# Varying a minibinder against [ribosomal protein bS18]-alanine N-acetyltransferase

The target is [ribosomal protein bS18]-alanine N-acetyltransferase from Lactobacillaceae.

Target sequence: MKYKYRQPVNANEVYNIADVAYHGSPWSSDVFHHDLANEHASYLVLTVDEQPIGFVAGTLIIDELSISNVAILPAFQRQHMAELLLKEWFSLFDDGIRVLLEVRAKNIAAQKLYIKLGFQEIAQRQSYYQHPIDDALIMEKIL

Starting binder sequence: MEFTPREQRMIDHLIESYASFSLEEAQTDLAFHREMYEFYKNLGKDPNPILPGVGSLRVHAVEVRALEIAIAEKRKGRLPDR

Predicted complex (target, then binder):
Amino acid sequence: MKYKYRQPVNANEVYNIADVAYHGSPWSSDVFHHDLANEHASYLVLTVDEQPIGFVAGTLIIDELSISNVAILPAFQRQHMAELLLKEWFSLFDDGIRVLLEVRAKNIAAQKLYIKLGFQEIAQRQSYYQHPIDDALIMEKIL
Amino acid sequence: MEFTPREQRMIDHLIESYASFSLEEAQTDLAFHREMYEFYKNLGKDPNPILPGVGSLRVHAVEVRALEIAIAEKRKGRLPDR
């Protein structure tokens, strides 16, 4: 298997990956199109044998990187592909960049995954999430 | 809405970036970021099955605030309207 990384060819490429990976894309193709044109946006596509199988997207403002999407096609999930993709994507940014994310306080499995990826809890926000109401843990990784 | 000192630095930075936008471009981006803010605020499920809980609510709030200020300054003639 030959792994390569590249920029998306267009918004439909990342939309199609997200649509399959999430069982319904959280963003429309038009929303991806607008975000791809954003100068602060950073995208990376992972290909296996020339096939796009996943992507990551985020926004870098000054020294803060916020992840907006991480998607891996179902056939490639649970094979550490997201970890490979995120490690490659993080390597594109300067040392000292802060990566921030928010996770439900009750989502213990996700917290364990973020800790494995080098994130640490730095704050909690009460009643941040709805449906159901839950607190958010704010987690940080320094690149 | 209250912003941390770090978020305020982001807002100030974005206002400078939006100085190069036309009024119409800034208004388009404002509408986009308002839509995304409401999307993440009302999200009932984690939209990211690989990294659950990843959301950009605060980033979109920062963007909205910066664009509101930049648009107001353009209309007052204190920033260019290209």

Every structure and binding outcome here comes from computational prediction, not measurement.

## Step 1: Position 56

Problem: The binder's S56, in helix 3, only grazes target residues S66, I67, S68 and E102. Is S to M at position 56 likely to make the binder stickier?

Solution: Yes, it is predicted to be stickier, and this becomes the working design. M56 rests against the target's S66, I67 and S68, although binder L14 loses contact with target H40, and binder V54 with target I67. The longer side chain probably fills space that serine leaves open.

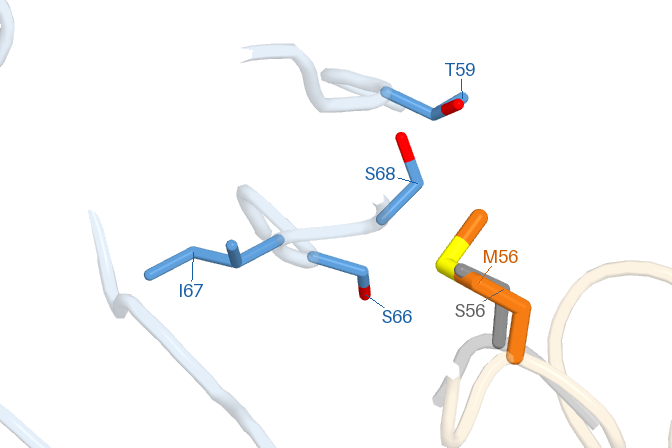
S to M at position 56, with the old side chain gray, the new one orange, and target residues T59, S66, I67 and S68 blue. Only one of the repeated predictions is pictured each time, with dashes for its possible hydrogen bonds; the discussion ignores those that don't recur across predictions.

## Step 2: Position 36

Problem: The binder's M36, in helix 2, lies against target W27 and V31. Suppose M to I at position 36 were present. Would the binder become poorer?

Solution: Yes, the prediction is a poorer binder, so M36 stays. Isoleucine meets the same target residues, so the contacts don't explain the drop. Its stiffer, branched shape may fit less well.

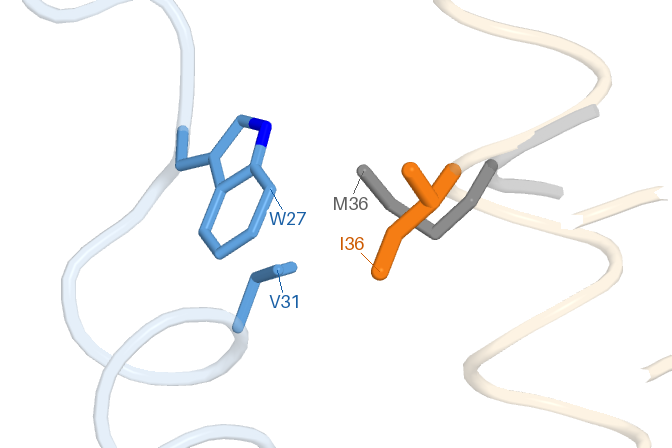
M to I at position 36, beside target W27 and V31.

## Step 3: Positions 14 and 29

Problem: Binder L14, in helix 1, touches target I61, while binder D29, in helix 2, hydrogen-bonds to target H34. Is L to V at position 14 with D to S at position 29 an improvement or a regression?

Solution: Neither; predicted binding is on par, and the pair is left out. V14 touches target H40 and I61, and S29 has no lasting partner. The binder also shifts, gaining contacts with target D35, Y129 and H131 while losing some with P26, W27 and Y128. These changes may cancel.

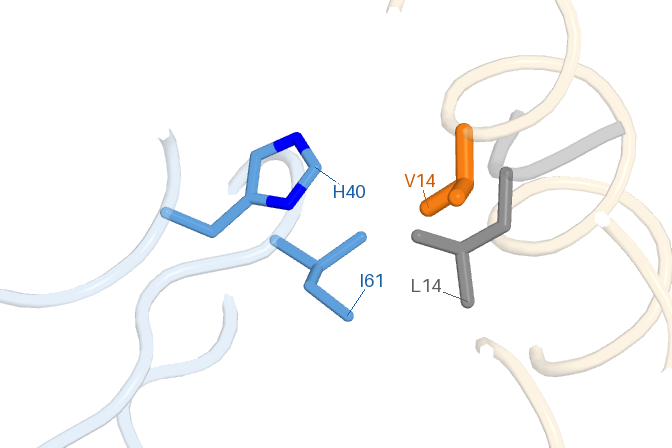
L to V at position 14, beside target H40 and I61.

## Step 4: Positions 46 and 57

Problem: The binder's loop residue D46 brushes target H131, and its helix 3 residue L57 leans on target Y128. What does D to G at position 46 with L to I at position 57 do to affinity?

Solution: The pair lowers predicted affinity and is dropped. G46 has no persistent target contact, and I57 hardly reaches Y128, although binder P52 and V54 gain contacts. Looser packing or a floppier glycine loop could be responsible, but the effects can't be separated.

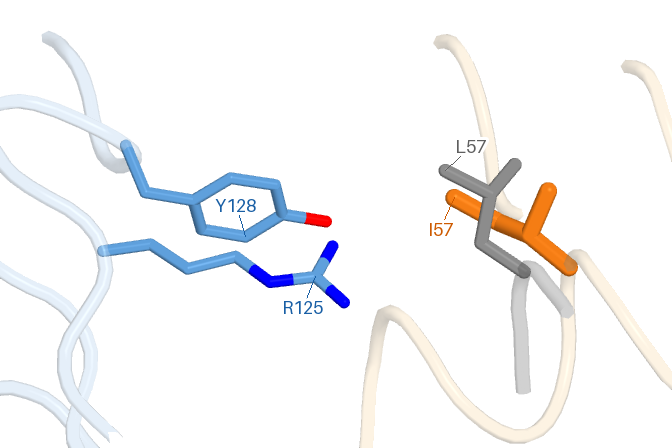
L to I at position 57, near target R125 and Y128.

## Step 5: Positions 46 and 63

Problem: Binder D46 only skims target H131, and binder E63, in helix 3, only skims target I61. With D to M at position 46 and E to F at position 63, does the variant bind more tightly than the working design?

Solution: Yes, it is predicted to bind far more tightly, and both substitutions carry forward. F63 settles against target H40, T59 and I61, and binder L14 regains contact with H40. M46 makes only faint contact with target R104, Q130 and H131. An aromatic ring plausibly suits the partly nonpolar patch around I61 better than a carboxylate, which is costly to shield from water. Because the substitutions arrive together, neither can claim the gain alone.

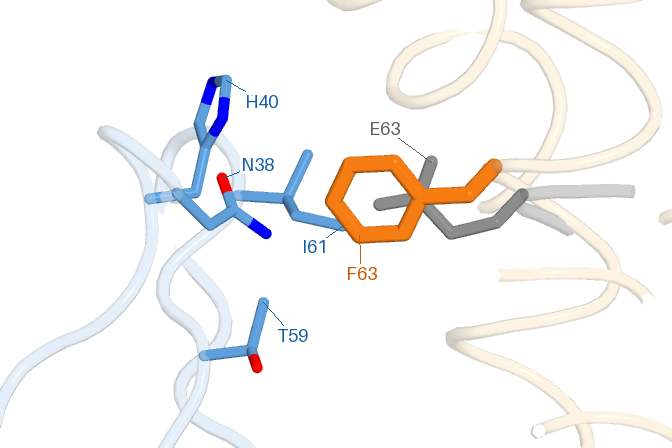
E to F at position 63, with target N38, H40, T59 and I61.

## Step 6: Position 47

Problem: The binder's loop residue P47 lightly touches target H131. Would P to Q at position 47 hurt the binder's grip?

Solution: No, binding is expected to hold steady, and P47 remains. Glutamine only brushes target R104, H131 and P132, probably too lightly to matter.

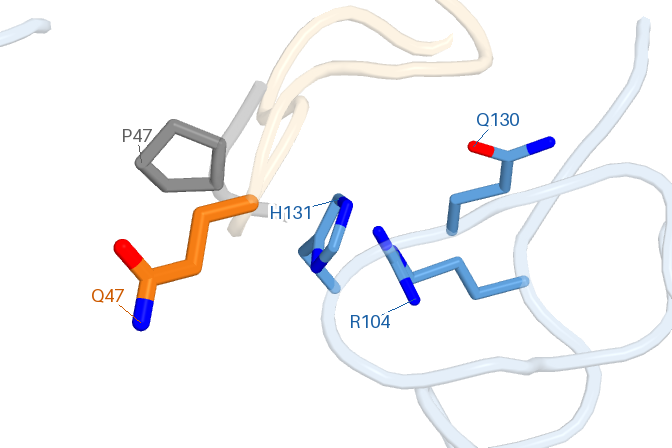
P to Q at position 47, near target R104, Q130 and H131.

## Step 7: Position 32

Problem: The binder's F32, in helix 2, sits against target V31 and H34. Is F to Y at position 32 likely to make the binder stickier?

Solution: No, predicted binding is unchanged, so F32 stays. Tyrosine keeps the same partners, suggesting that the ring makes the contact and the hydroxyl adds little.

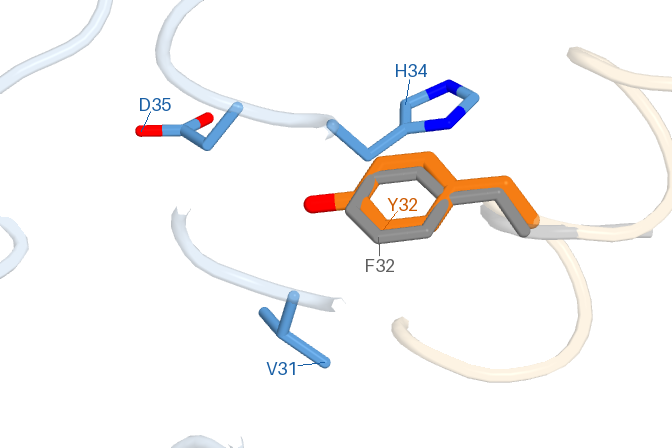
F to Y at position 32, with target V31, H34 and D35.

## Step 8: Position 36

Problem: In the present working design, M36 still rests on target W27 and V31. Suppose M to I at position 36 were made in this background. Would the binder be poorer?

Solution: Yes, it is computed to be poorer, and methionine is retained. I36 keeps both partners, and binder D29 adds packing with target H34. Since isoleucine fares worse in both backgrounds, side-chain shape may matter here, or methionine's greater tendency to form a helix.

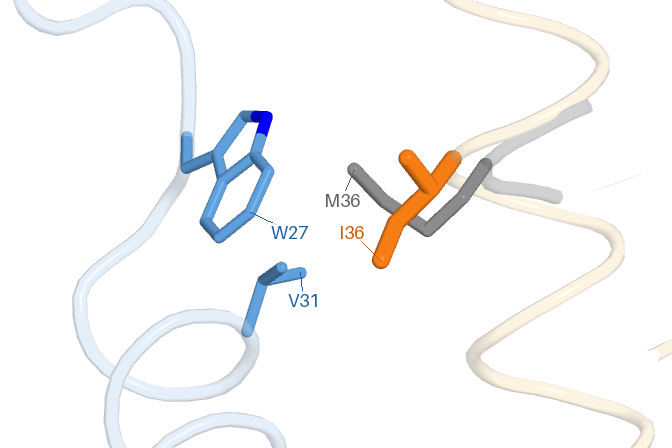
M to I at position 36, with target W27 and V31.

## Step 9: Position 55

Problem: The binder's G55, in helix 3, makes a backbone hydrogen bond to target E102. Is G to I at position 55 an improvement or a regression?

Solution: It is a predicted improvement and joins the working design. I55 keeps the hydrogen bond and nestles against target L100, L101, E102 and I138. Nearby, binder L51 gains a backbone hydrogen bond to target Y129, while binder M56 loses contact with target S66. Isoleucine likely covers a largely hydrophobic strand surface that glycine, lacking a side chain, cannot reach.

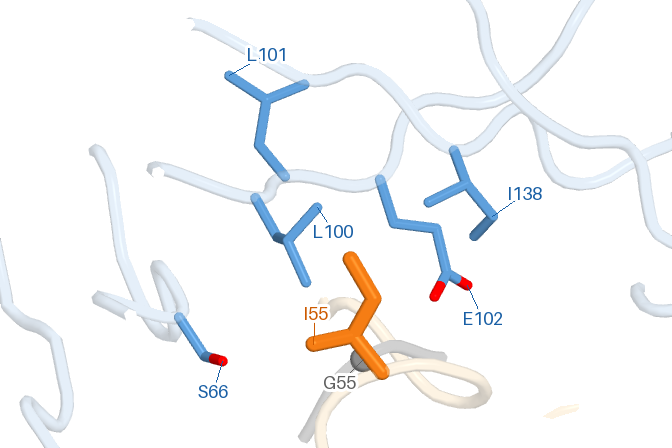
G to I at position 55, among target S66, L100, L101, E102 and I138.

## Step 10: Position 6

Problem: The binder's R6, in helix 1, forms salt bridges with target D63 and E64 but lies near the target's positively charged R98. What does R to N at position 6 do to affinity?

Solution: Nothing meaningful; modelled affinity holds steady, and R6 stays. N6 hydrogen-bonds to E64, while binder R9 takes up a salt bridge with D63 and touches target I62. That handover, along with less repulsion from R98, may offset the lost bridges.

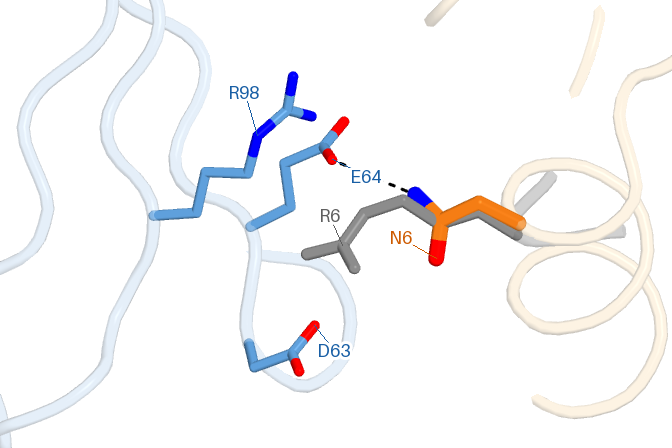
R to N at position 6, near target D63, E64 and R98.

## Step 11: Position 44

Problem: The binder's G44, in helix 2, shares a backbone-to-backbone hydrogen bond with target Q130. Does G to N at position 44 give tighter binding?

Solution: No, computed binding is essentially unchanged, and glycine remains. N44 only grazes target Y128 and Q130, and binder Y40 loses its backbone hydrogen bond to Y128. The contacts don't explain why these losses cost so little.

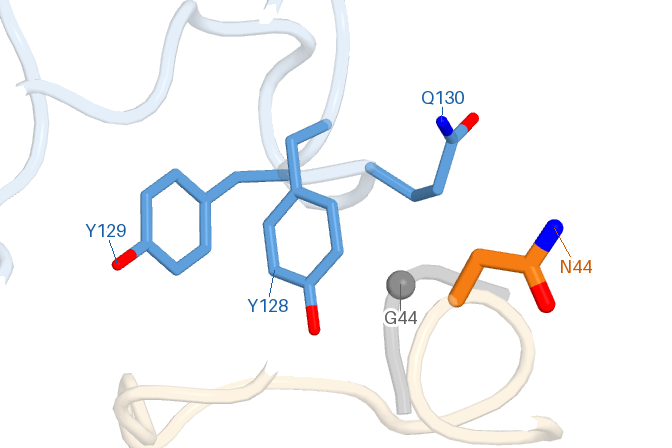
G to N at position 44, beside target Y128, Y129 and Q130.

## Step 12: Positions 47 and 50

Problem: In the binder's loop, P47 skims target H131 and I50 lies against target Y22. Would P to Q at position 47 with I to Y at position 50 hurt the grip?

Solution: No, the predicted grip holds steady, and neither substitution is kept. Q47 sits more closely against H131, and Y50 maintains contact with Y22, but binder N48 loses its backbone hydrogen bond with H131. This may be an even trade.

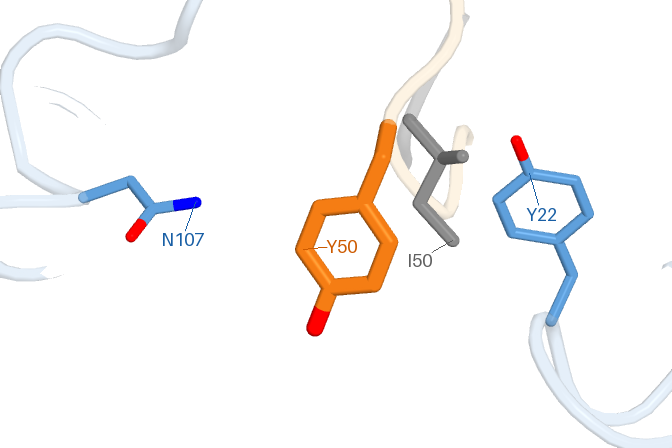
I to Y at position 50, with target Y22 and N107.

## Step 13: Position 47

Problem: Binder P47 still has only a glancing contact with target H131. Is P to T at position 47 likely to make the binder stickier?

Solution: No change in binding is predicted, so proline stays. Threonine touches H131 just as faintly. With proline, glutamine and threonine performing alike, this side chain appears to contribute little.

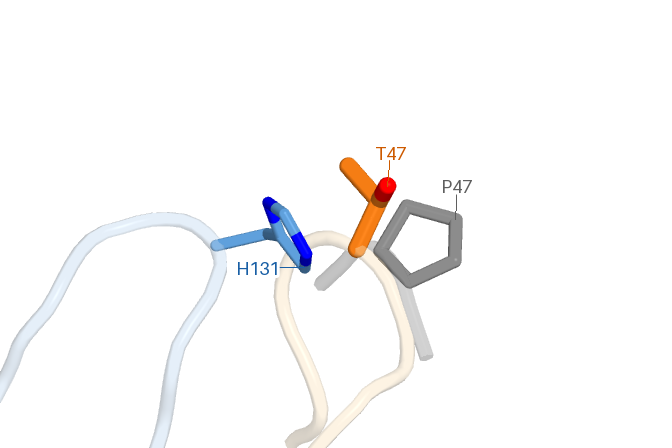
P to T at position 47, beside target H131.

## Step 14: Positions 39 and 46

Problem: Binder F39, in helix 2, rests on target P26 and W27, while binder M46 brushes target H131. Suppose F to H at position 39 and M to D at position 46 were present. Would the binder become poorer?

Solution: Yes, it is predicted to be poorer, so F39 and M46 remain. H39 scarcely reaches P26, and D46 only grazes target Q130. The binder's loop also loses backbone hydrogen bonds to target H131 and Y129, although binder P47 and I55 gain contacts. Lost hydrophobic cover over P26 and W27, an unsettled loop, or both could account for the drop.

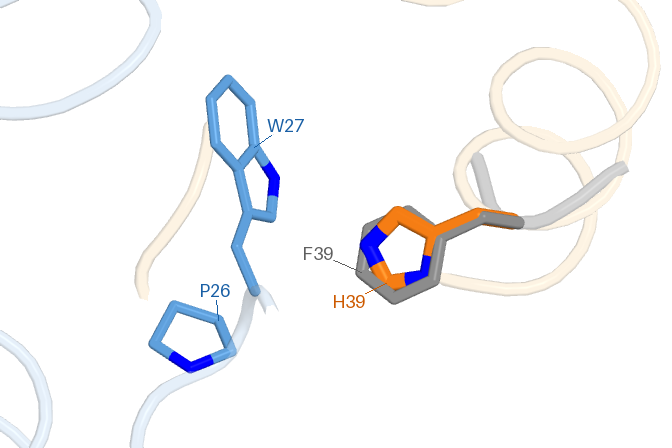
F to H at position 39, beside target P26 and W27.

## Step 15: Position 10

Problem: The binder's M10, in helix 1, contacts target I61 and E64. Is M to Y at position 10 an improvement or a regression?

Solution: Neither; it is modelled as on par, and M10 stays. Y10 keeps those contacts, reaches target I62 and hydrogen-bonds to target D63, which also gains a salt bridge from binder R9. Losses elsewhere may balance this: binder R6's bridge to E64 disappears, as do hydrogen bonds to target H34 and Y129.

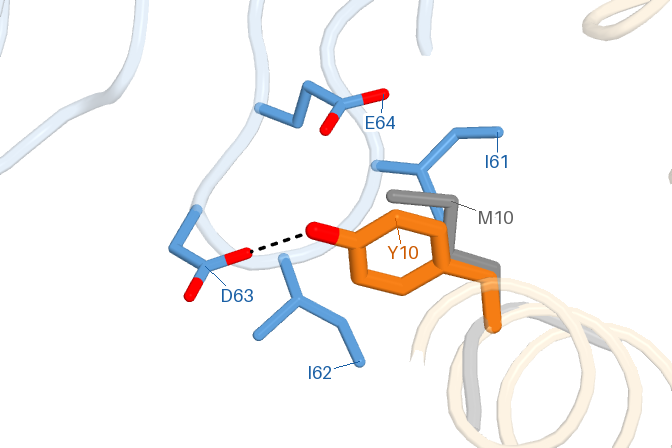
M to Y at position 10, with target I61, I62, D63 and E64.

## Step 16: Position 13

Problem: The binder's H13, in helix 1, leans on target I62. What does H to Y at position 13 do to affinity?

Solution: Predicted affinity stays level, and H13 is retained. Tyrosine touches target I61 as well as I62, but the wider contact apparently adds little.

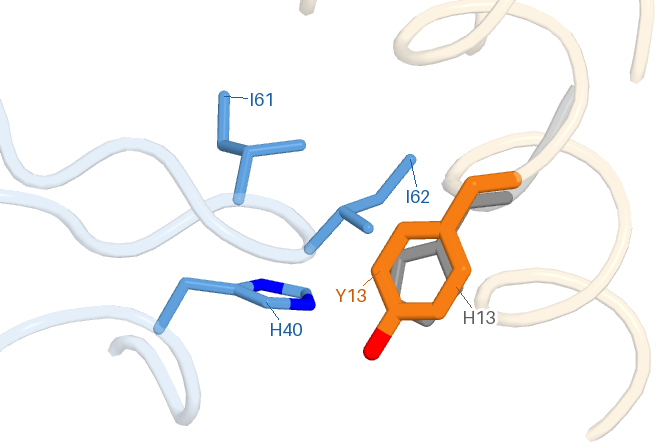
H to Y at position 13, near target H40, I61 and I62.

## Step 17: Position 48

Problem: The backbone of the binder's loop residue N48 hydrogen-bonds to the backbone of target H131. Does N to Q at position 48 give tighter binding?

Solution: No, expected binding is essentially unchanged, and N48 stays. Q48 makes the same backbone bond, which probably explains why a longer side chain makes no difference.

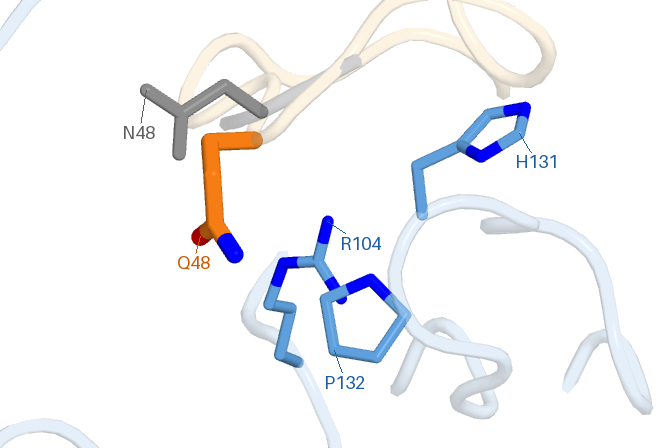
N to Q at position 48, near target R104, H131 and P132.

## What this target wants from a binder

The best design overall is predicted to bind far better than the start. It carries D to M at position 46, G to I at position 55, S to M at position 56 and E to F at position 63.

Final binder sequence: MEFTPREQRMIDHLIESYASFSLEEAQTDLAFHREMYEFYKNLGKMPNPILPGVIMLRVHAVFVRALEIAIAEKRKGRLPDR

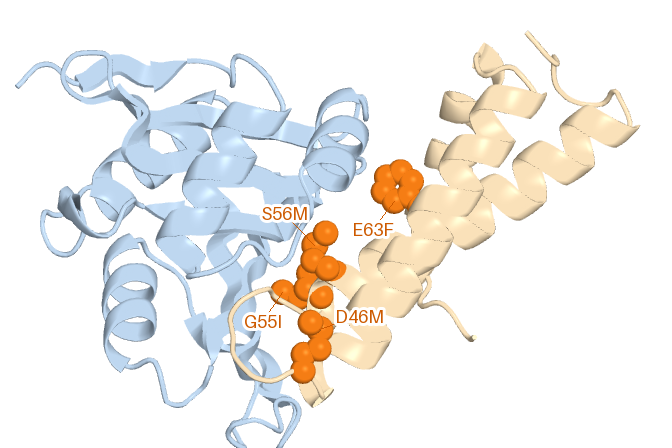
The final complex, with the target pale blue, the binder pale orange, and side chains that differ from the start as orange spheres.

The predictions favor substantial hydrophobic side chains where binder helix 3 meets the target's strands. Isoleucine at 55 covers target L100, L101 and I138, and methionine at 56 lies against target S68; each helps as a single substitution. Phenylalanine at 63, against target H40, T59 and I61, is favored together with methionine at 46.

Along binder helix 2, the predictions favor keeping methionine at 36 over target W27 and V31, and accept either phenylalanine or tyrosine at 32. The modelled interface also includes binder F39 over target P26 and W27, plus backbone hydrogen bonds to target E102 and the target loop from Y128 to H131.

The changes to avoid are isoleucine at binder position 36, glycine at 46 paired with isoleucine at 57, and histidine at 39 paired with aspartate at 46. The substitutions tried in helix 1 and at positions 29, 44, 47, 48 and 50 leave predicted binding about the same, even when they add contacts. Filling out the nonpolar face of helix 3 is the common thread in the variants predicted to bind better.